# Tuning a minibinder against SrrA

The starting design is a helical minibinder of 94 residues, set against the transcriptional regulatory protein SrrA. Nothing here comes from an assay: the structures and all effects on binding are a model's predictions.

Target sequence: MMELVSRVRALLRRAGQGAQRRTLSCGAVTLDHDRHEVRVSDQPVSLTLKEYDLLHFLVRNPGMVFTREKLLSDVWGYDYEGGTRTVDVHVQTLRQKLGESAKIIQTVRGVGYRAGEGRT

Starting design: QNHESKFSEEEMDALMELFSKFLKENGNPNEVSIEEILEYVKENGSKKIAEFVEEKEEEIKERYEKLKEKGKEYGDAHNTAAYTIMAIMELGAQ

The binder's helices 1 and 4 lie against the target helix running from Arg85 to Lys97. Binder Glu9 and Asp13 form salt bridges with target Arg85, while binder Met16, Phe19 and Met86 gather around target Val89. The end of helix 3 and the following loop reach target Thr48, Lys50, Glu51 and His90.

All mutations are in the binder. Each mutant is built on and compared with the current lead, initially the starting design.

## E36S + K70R + E90D

Problem: Binder Glu36 (helix 2) and Lys70 (helix 3) make no lasting target contact, and Glu90 (helix 4) grazes target Gly82, Gly83 and Thr86. What does changing all three do?

Solution: The mutant is favored by the calculation and becomes the current lead. Binder Asp90 and Arg63 hydrogen-bond to the target backbone at Gly83 and Glu81 respectively, and binder Arg70 brushes target Asp79 and Tyr80. Engaging this loop may explain the gain, though no single mutation can be credited.

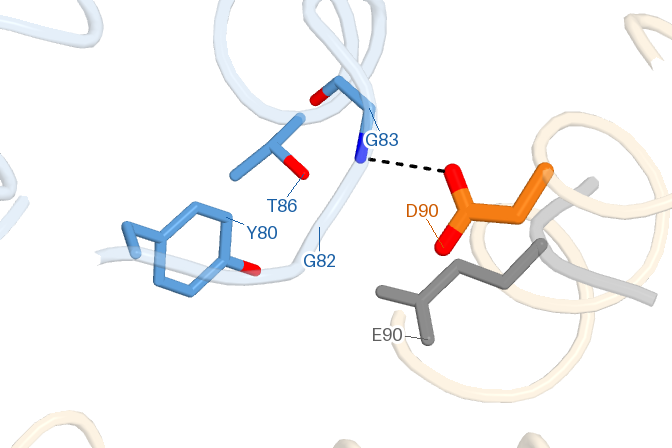
E90D, with the old side chain gray, the new one orange, and target Tyr80, Gly82, Gly83 and Thr86 blue. Only one of the repeated predictions is pictured each time, with dashes for its possible hydrogen bonds; the text follows the consensus of the predictions, so the two can differ.

## D13A + L67Y

Problem: In helix 1, binder Asp13 pairs with target Arg85; in helix 3, Leu67 just reaches target Tyr80. How do alanine and tyrosine compare?

Solution: The calculation disfavors them. The salt bridge disappears, as do the hydrogen bonds from binder Arg63 to target Glu81 and binder Asp76 to target His90. The new tyrosine only skims the target loop, probably too little compensation.

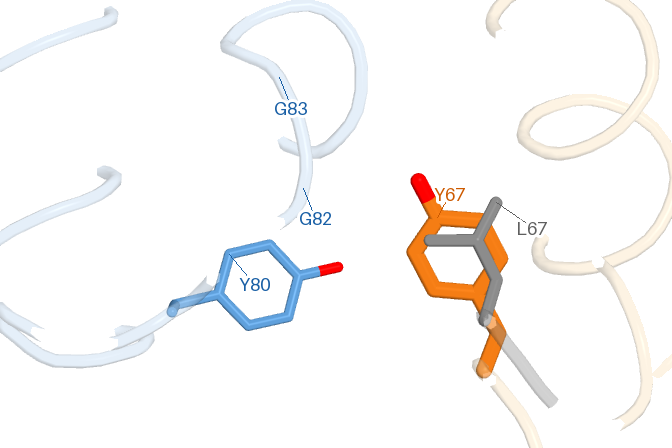
L67Y beside target Tyr80, Gly82 and Gly83.

## F19Y + L23G + M86A

Problem: Binder Phe19 covers target Val89, Gln92 and Thr93, and its helix 1 neighbor Leu23 meets target Gln96. Met86, in helix 4, rests against target Thr86 and Val89. What if the ring gains a hydroxyl while the others shrink?

Solution: This combination is disfavored. The binder shifts, and its Tyr19 hydrogen-bonds to target Thr93, but Gly23 and Ala86 hardly reach SrrA and binder Asp13 loses its salt bridge. Lost packing plausibly outweighs the new contacts.

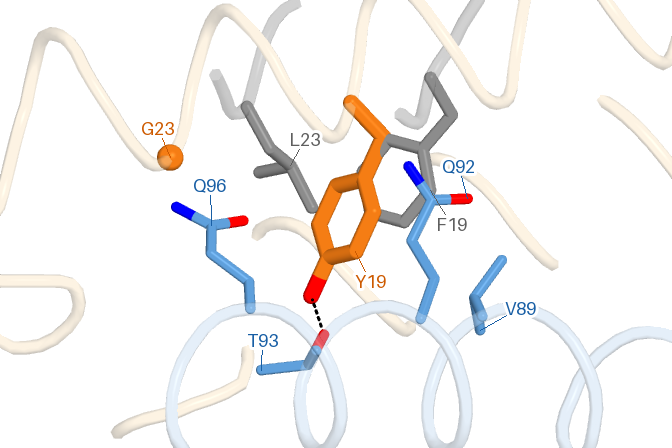
F19Y and L23G with target Val89, Gln92, Thr93 and Gln96.

## Y74M

Problem: Binder Tyr74, at the end of helix 3, leans on target Lys50 and Tyr80. What happens with methionine there?

Solution: Methionine is favored, and the current lead now carries it. It keeps both contacts, while neighboring binder Gly75 gains a backbone-to-backbone hydrogen bond with target Leu49. A slimmer, flexible side chain may let the loop settle closer.

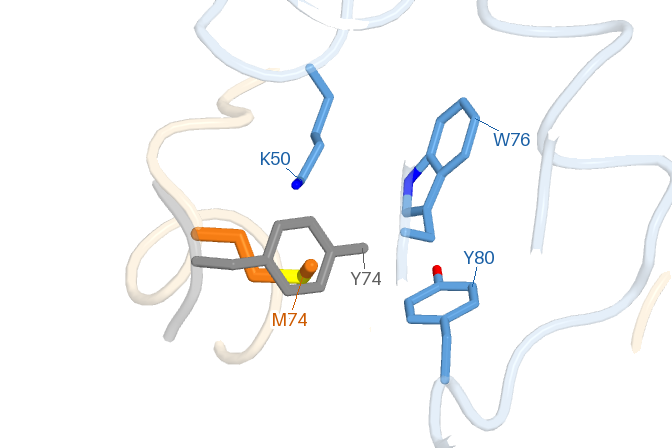
Y74M among target Lys50, Trp76 and Tyr80.

## I85L

Problem: Binder Ile85, in helix 4, lies at the edge of target Val89. Does moving its branch point matter?

Solution: It does: leucine is disfavored. It sits more fully against target Val89, but binder Ser20 loses its hydrogen bond to target Gln92, and the binder loop loses packing with target Glu51 and His90. The local gain seems to cost fit elsewhere.

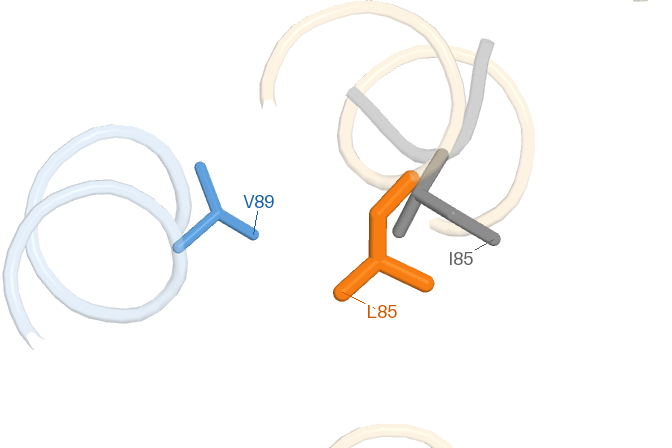
I85L next to target Val89.

## F19S + L23A + I85K

Problem: Binder Phe19 spans target Val89, Gln92 and Thr93, while binder Leu23 and Ile85 lightly contact the same helix. How do two small residues and a lysine fare?

Solution: The calculation strongly disfavors them and finds no reliable placement for the binder. Removing the ring and putting a charge near target Val89 likely spoils a nonpolar patch.

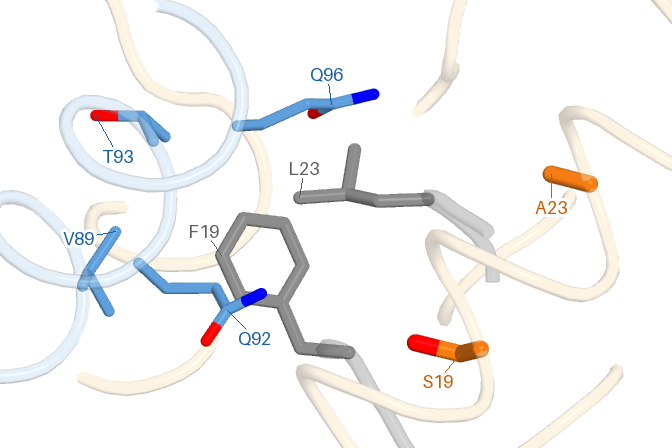
F19S and L23A, laid onto the earlier design's pose, with target Val89, Gln92, Thr93 and Gln96.

## S20G

Problem: Binder Ser20, in helix 1, touches target Gln92 and hydrogen-bonds to it. What follows from removing its side chain?

Solution: Glycine is disfavored. Only a faint contact with target Gln92 remains. The missing hydrogen bond is the likely cause, and glycine's flexibility may also loosen the helix.

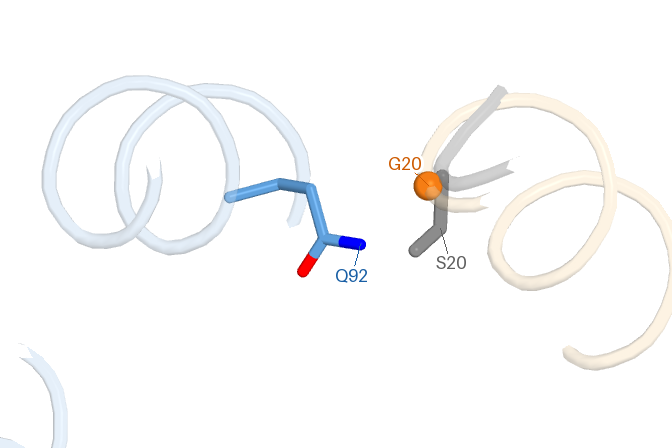
S20G opposite target Gln92.

## E9Y + N28Q + M86Y

Problem: Binder Glu9 (helix 1) pairs with target Arg85, binder Asn28 (a loop) grazes target Lys97, and binder Met86 nestles against target Thr86, Val89 and His90. What do two tyrosines and a glutamine bring?

Solution: The result is heavily disfavored, and its docking is uncertain. Tyrosine cannot replace the salt bridge, and a rigid ring may crowd the space methionine fills, but these effects cannot be separated here.

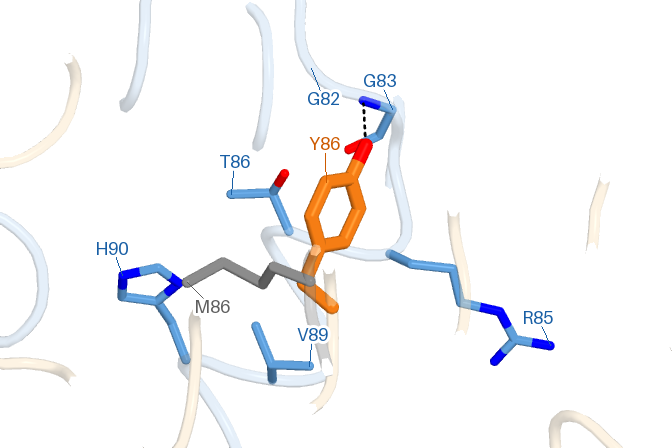
M86Y with target residues including Arg85, Thr86, Val89 and His90.

## L23Q + R63H + D76L

Problem: Asp76, in the binder loop, hydrogen-bonds to target Thr48 and His90 and lies against target Lys50. Binder Leu23 brushes target Gln92 and Gln96, and Arg63 (helix 3) brushes target Glu81 and Gly82. How does replacing them turn out?

Solution: It is strongly disfavored by the calculation, leaving no dependable arrangement to inspect. Leucine's side chain cannot make aspartate's hydrogen bonds, which is one plausible cause.

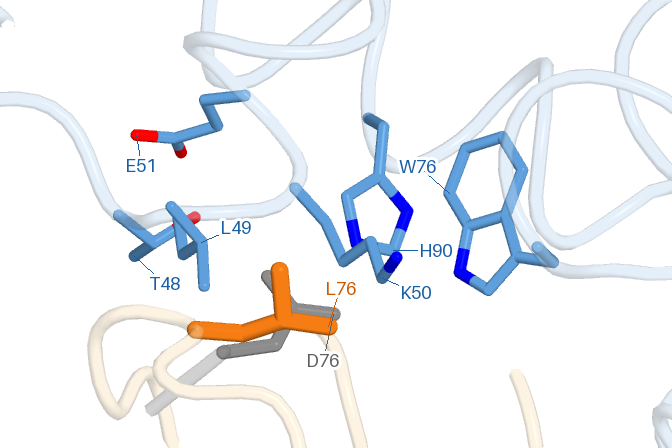
D76L, laid onto the earlier design's pose, near target Thr48, Lys50 and His90.

## R70Y + D76Q + A82L

Problem: Binder Arg70 skims target Tyr80 and Glu81, binder Asp76 links target Thr48 and His90, and Ala82 (helix 4) just meets target Val89. What about tyrosine, glutamine and leucine?

Solution: The calculation disfavors this set by a wide margin and cannot place it with confidence. Glutamine can hydrogen-bond, so the lost charge beside target Lys50 may matter. Crowding from the new leucine, or losing the arginine, could also be responsible.

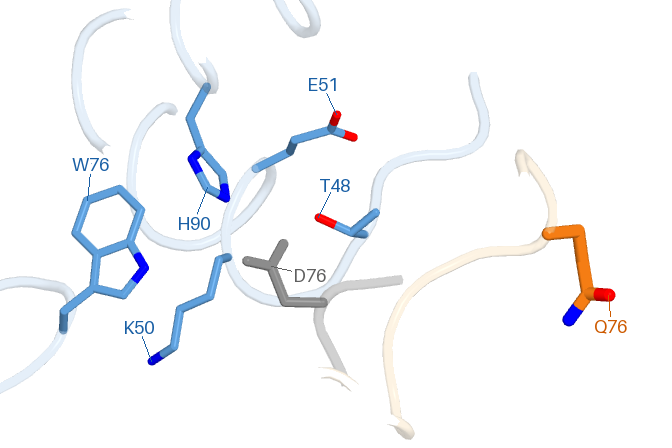
D76Q, laid onto the earlier design's pose, near target Thr48, Lys50, Glu51 and His90.

## M12I + G75A

Problem: Binder Met12 (helix 1) lies along target Arg85, and Gly75 in the binder loop bonds to the backbone of target Leu49. What changes with isoleucine and alanine?

Solution: The pair is disfavored. Isoleucine still meets target Arg85, but the binder moves, the backbone bond vanishes, and binder Met74 leaves target Lys50 and Tyr80. The loop may need a shape that glycine adopts more easily.

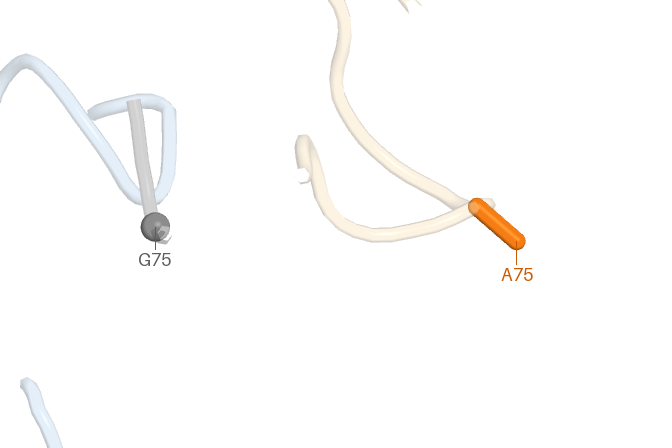
G75A, with the old binder laid onto the new pose and no target residue near enough to draw.

## G27A + M86S

Problem: Gly27, in a binder loop, grazes target Gln96, while binder Met86 presses on target Thr86, Val89 and His90. What if one grows and the other shrinks?

Solution: This mutant is sharply disfavored. Binder Ala27 makes no lasting contact, and Ser86 only just reaches target Thr86 and Val89. As with alanine at that position, a short side chain probably leaves the interface underfilled.

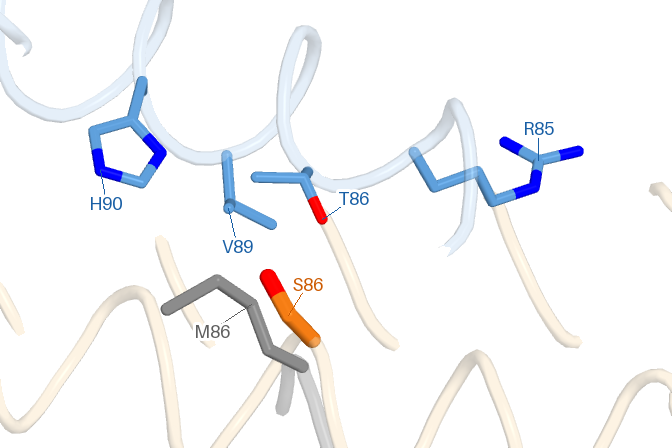
M86S facing target Arg85, Thr86, Val89 and His90.

## M12L + M16H + F19Y

Problem: Along binder helix 1, Met12 contacts target Arg85, Met16 contacts target Asp88 and Val89, and Phe19 covers target Val89, Gln92 and Thr93. How does a remodeled strip compare?

Solution: The calculation strongly disfavors it, and no trustworthy pose emerges. Histidine and tyrosine both bring polar groups toward target Val89, which may suit that nonpolar side chain poorly.

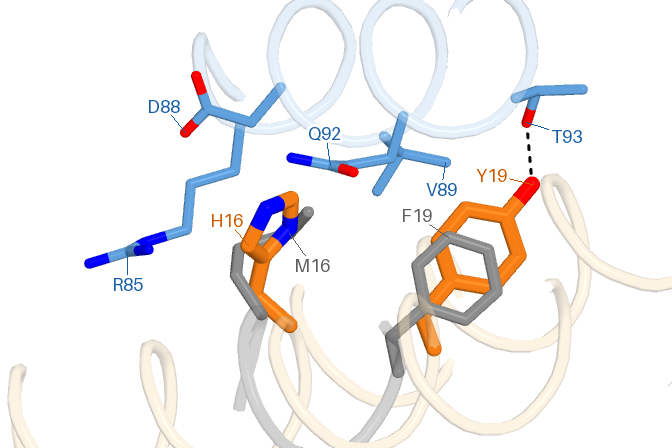
F19Y and M16H with target Arg85, Asp88, Val89, Gln92 and Thr93.

## M74K + H78D

Problem: Binder Met74 rests on target Lys50 and Tyr80. His78, in the binder loop, touches target Glu51 and hydrogen-bonds to target His90. What do charged replacements do?

Solution: They come out disfavored. Binder Lys74 stays against target Lys50 and bonds to the backbone of target Trp76, but leaves target Tyr80. Binder Asp78 holds no steady contact, perhaps repelled by target Glu51, and binder Ser20 loses its hydrogen bond.

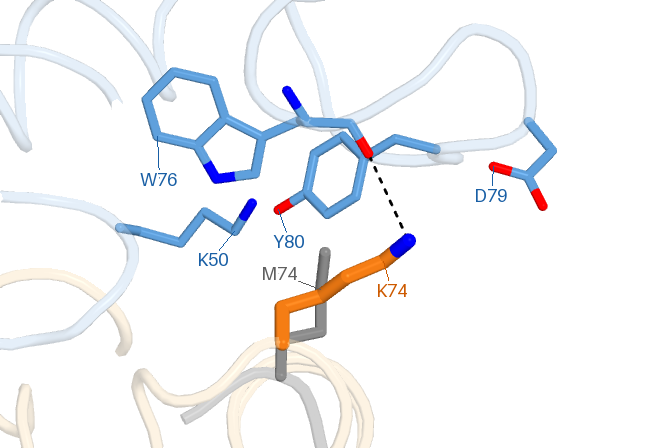
M74K among target Lys50, Trp76, Asp79 and Tyr80.

## M16D + R63S

Problem: Binder Met16 sits against target Asp88 and Val89, and binder Arg63 lightly meets target Glu81 and Gly82. How do shorter, polar residues perform?

Solution: They are heavily disfavored, with the binder's position left unresolved. Aspartate would put a negative charge beside target Asp88 and uncover target Val89, a likely double penalty.

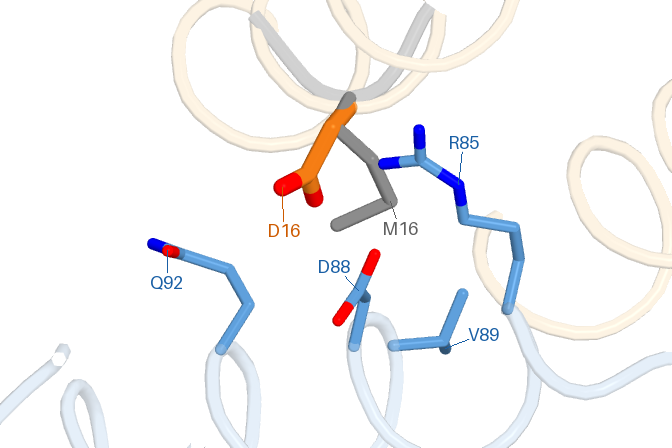
M16D, laid onto the earlier design's pose, with target Arg85, Asp88, Val89 and Gln92.

## D76E + M89L

Problem: Binder Asp76 hydrogen-bonds to target Thr48 and His90, and Met89 (helix 4) lies against target Arg85. What comes of a longer acid and a leucine?

Solution: The calculation favors the pair, making this the current lead. Binder Glu76 keeps the bond to target Thr48 and trades target His90 for the backbone of target Leu49 and Lys50. Binder Leu89 stays on target Arg85, and binder Arg70 gains a salt bridge with target Asp79, although binder Gly75 and His78 lose their hydrogen bonds. Extra reach with the same charge may help, but neither mutation is tested alone.

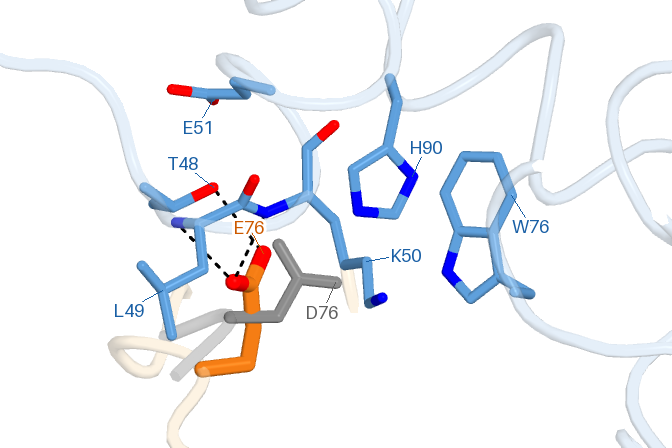
D76E near target Thr48, Leu49, Lys50 and His90.

## The final design

The best design carries E36S + K70R + Y74M + D76E + M89L + E90D. The calculation strongly favors it over the start and predicts its interface with confidence.

Final sequence: QNHESKFSEEEMDALMELFSKFLKENGNPNEVSIESILEYVKENGSKKIAEFVEEKEEEIKERYEKLKERGKEMGEAHNTAAYTIMAILDLGAQ

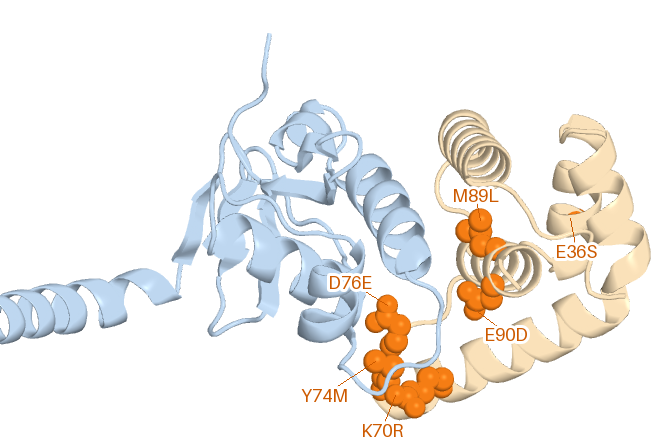
The final complex, with the target pale blue, the binder pale orange, and side chains that differ from the start as orange spheres.

## What SrrA wants from a binder

The predictions favor a nonpolar center around target Val89, supplied by binder Met16, Phe19 and Met86 and extended along the target helix by Leu23. Beside it, they favor binder Ser20 hydrogen-bonding to target Gln92. Target Arg85 is met by acids at binder positions 9 and 13 and nonpolar side chains at 12 and 89.

Near target Thr48 and Lys50, the preferred binder has methionine at 74, glycine at 75 and an acid at 76, glutamate in the best design. Binder Arg70 complements the acidic target loop at Asp79 and Glu81, while binder Asp90 bonds to that loop's backbone.

The predictions argue against polar or charged residues around target Val89, small or aromatic residues at binder position 86, leucine at 85, and removing the acids at 9, 13 or 76. Only positions 20, 74 and 85 are tested singly, so the other preferences are inferred from mutations made together.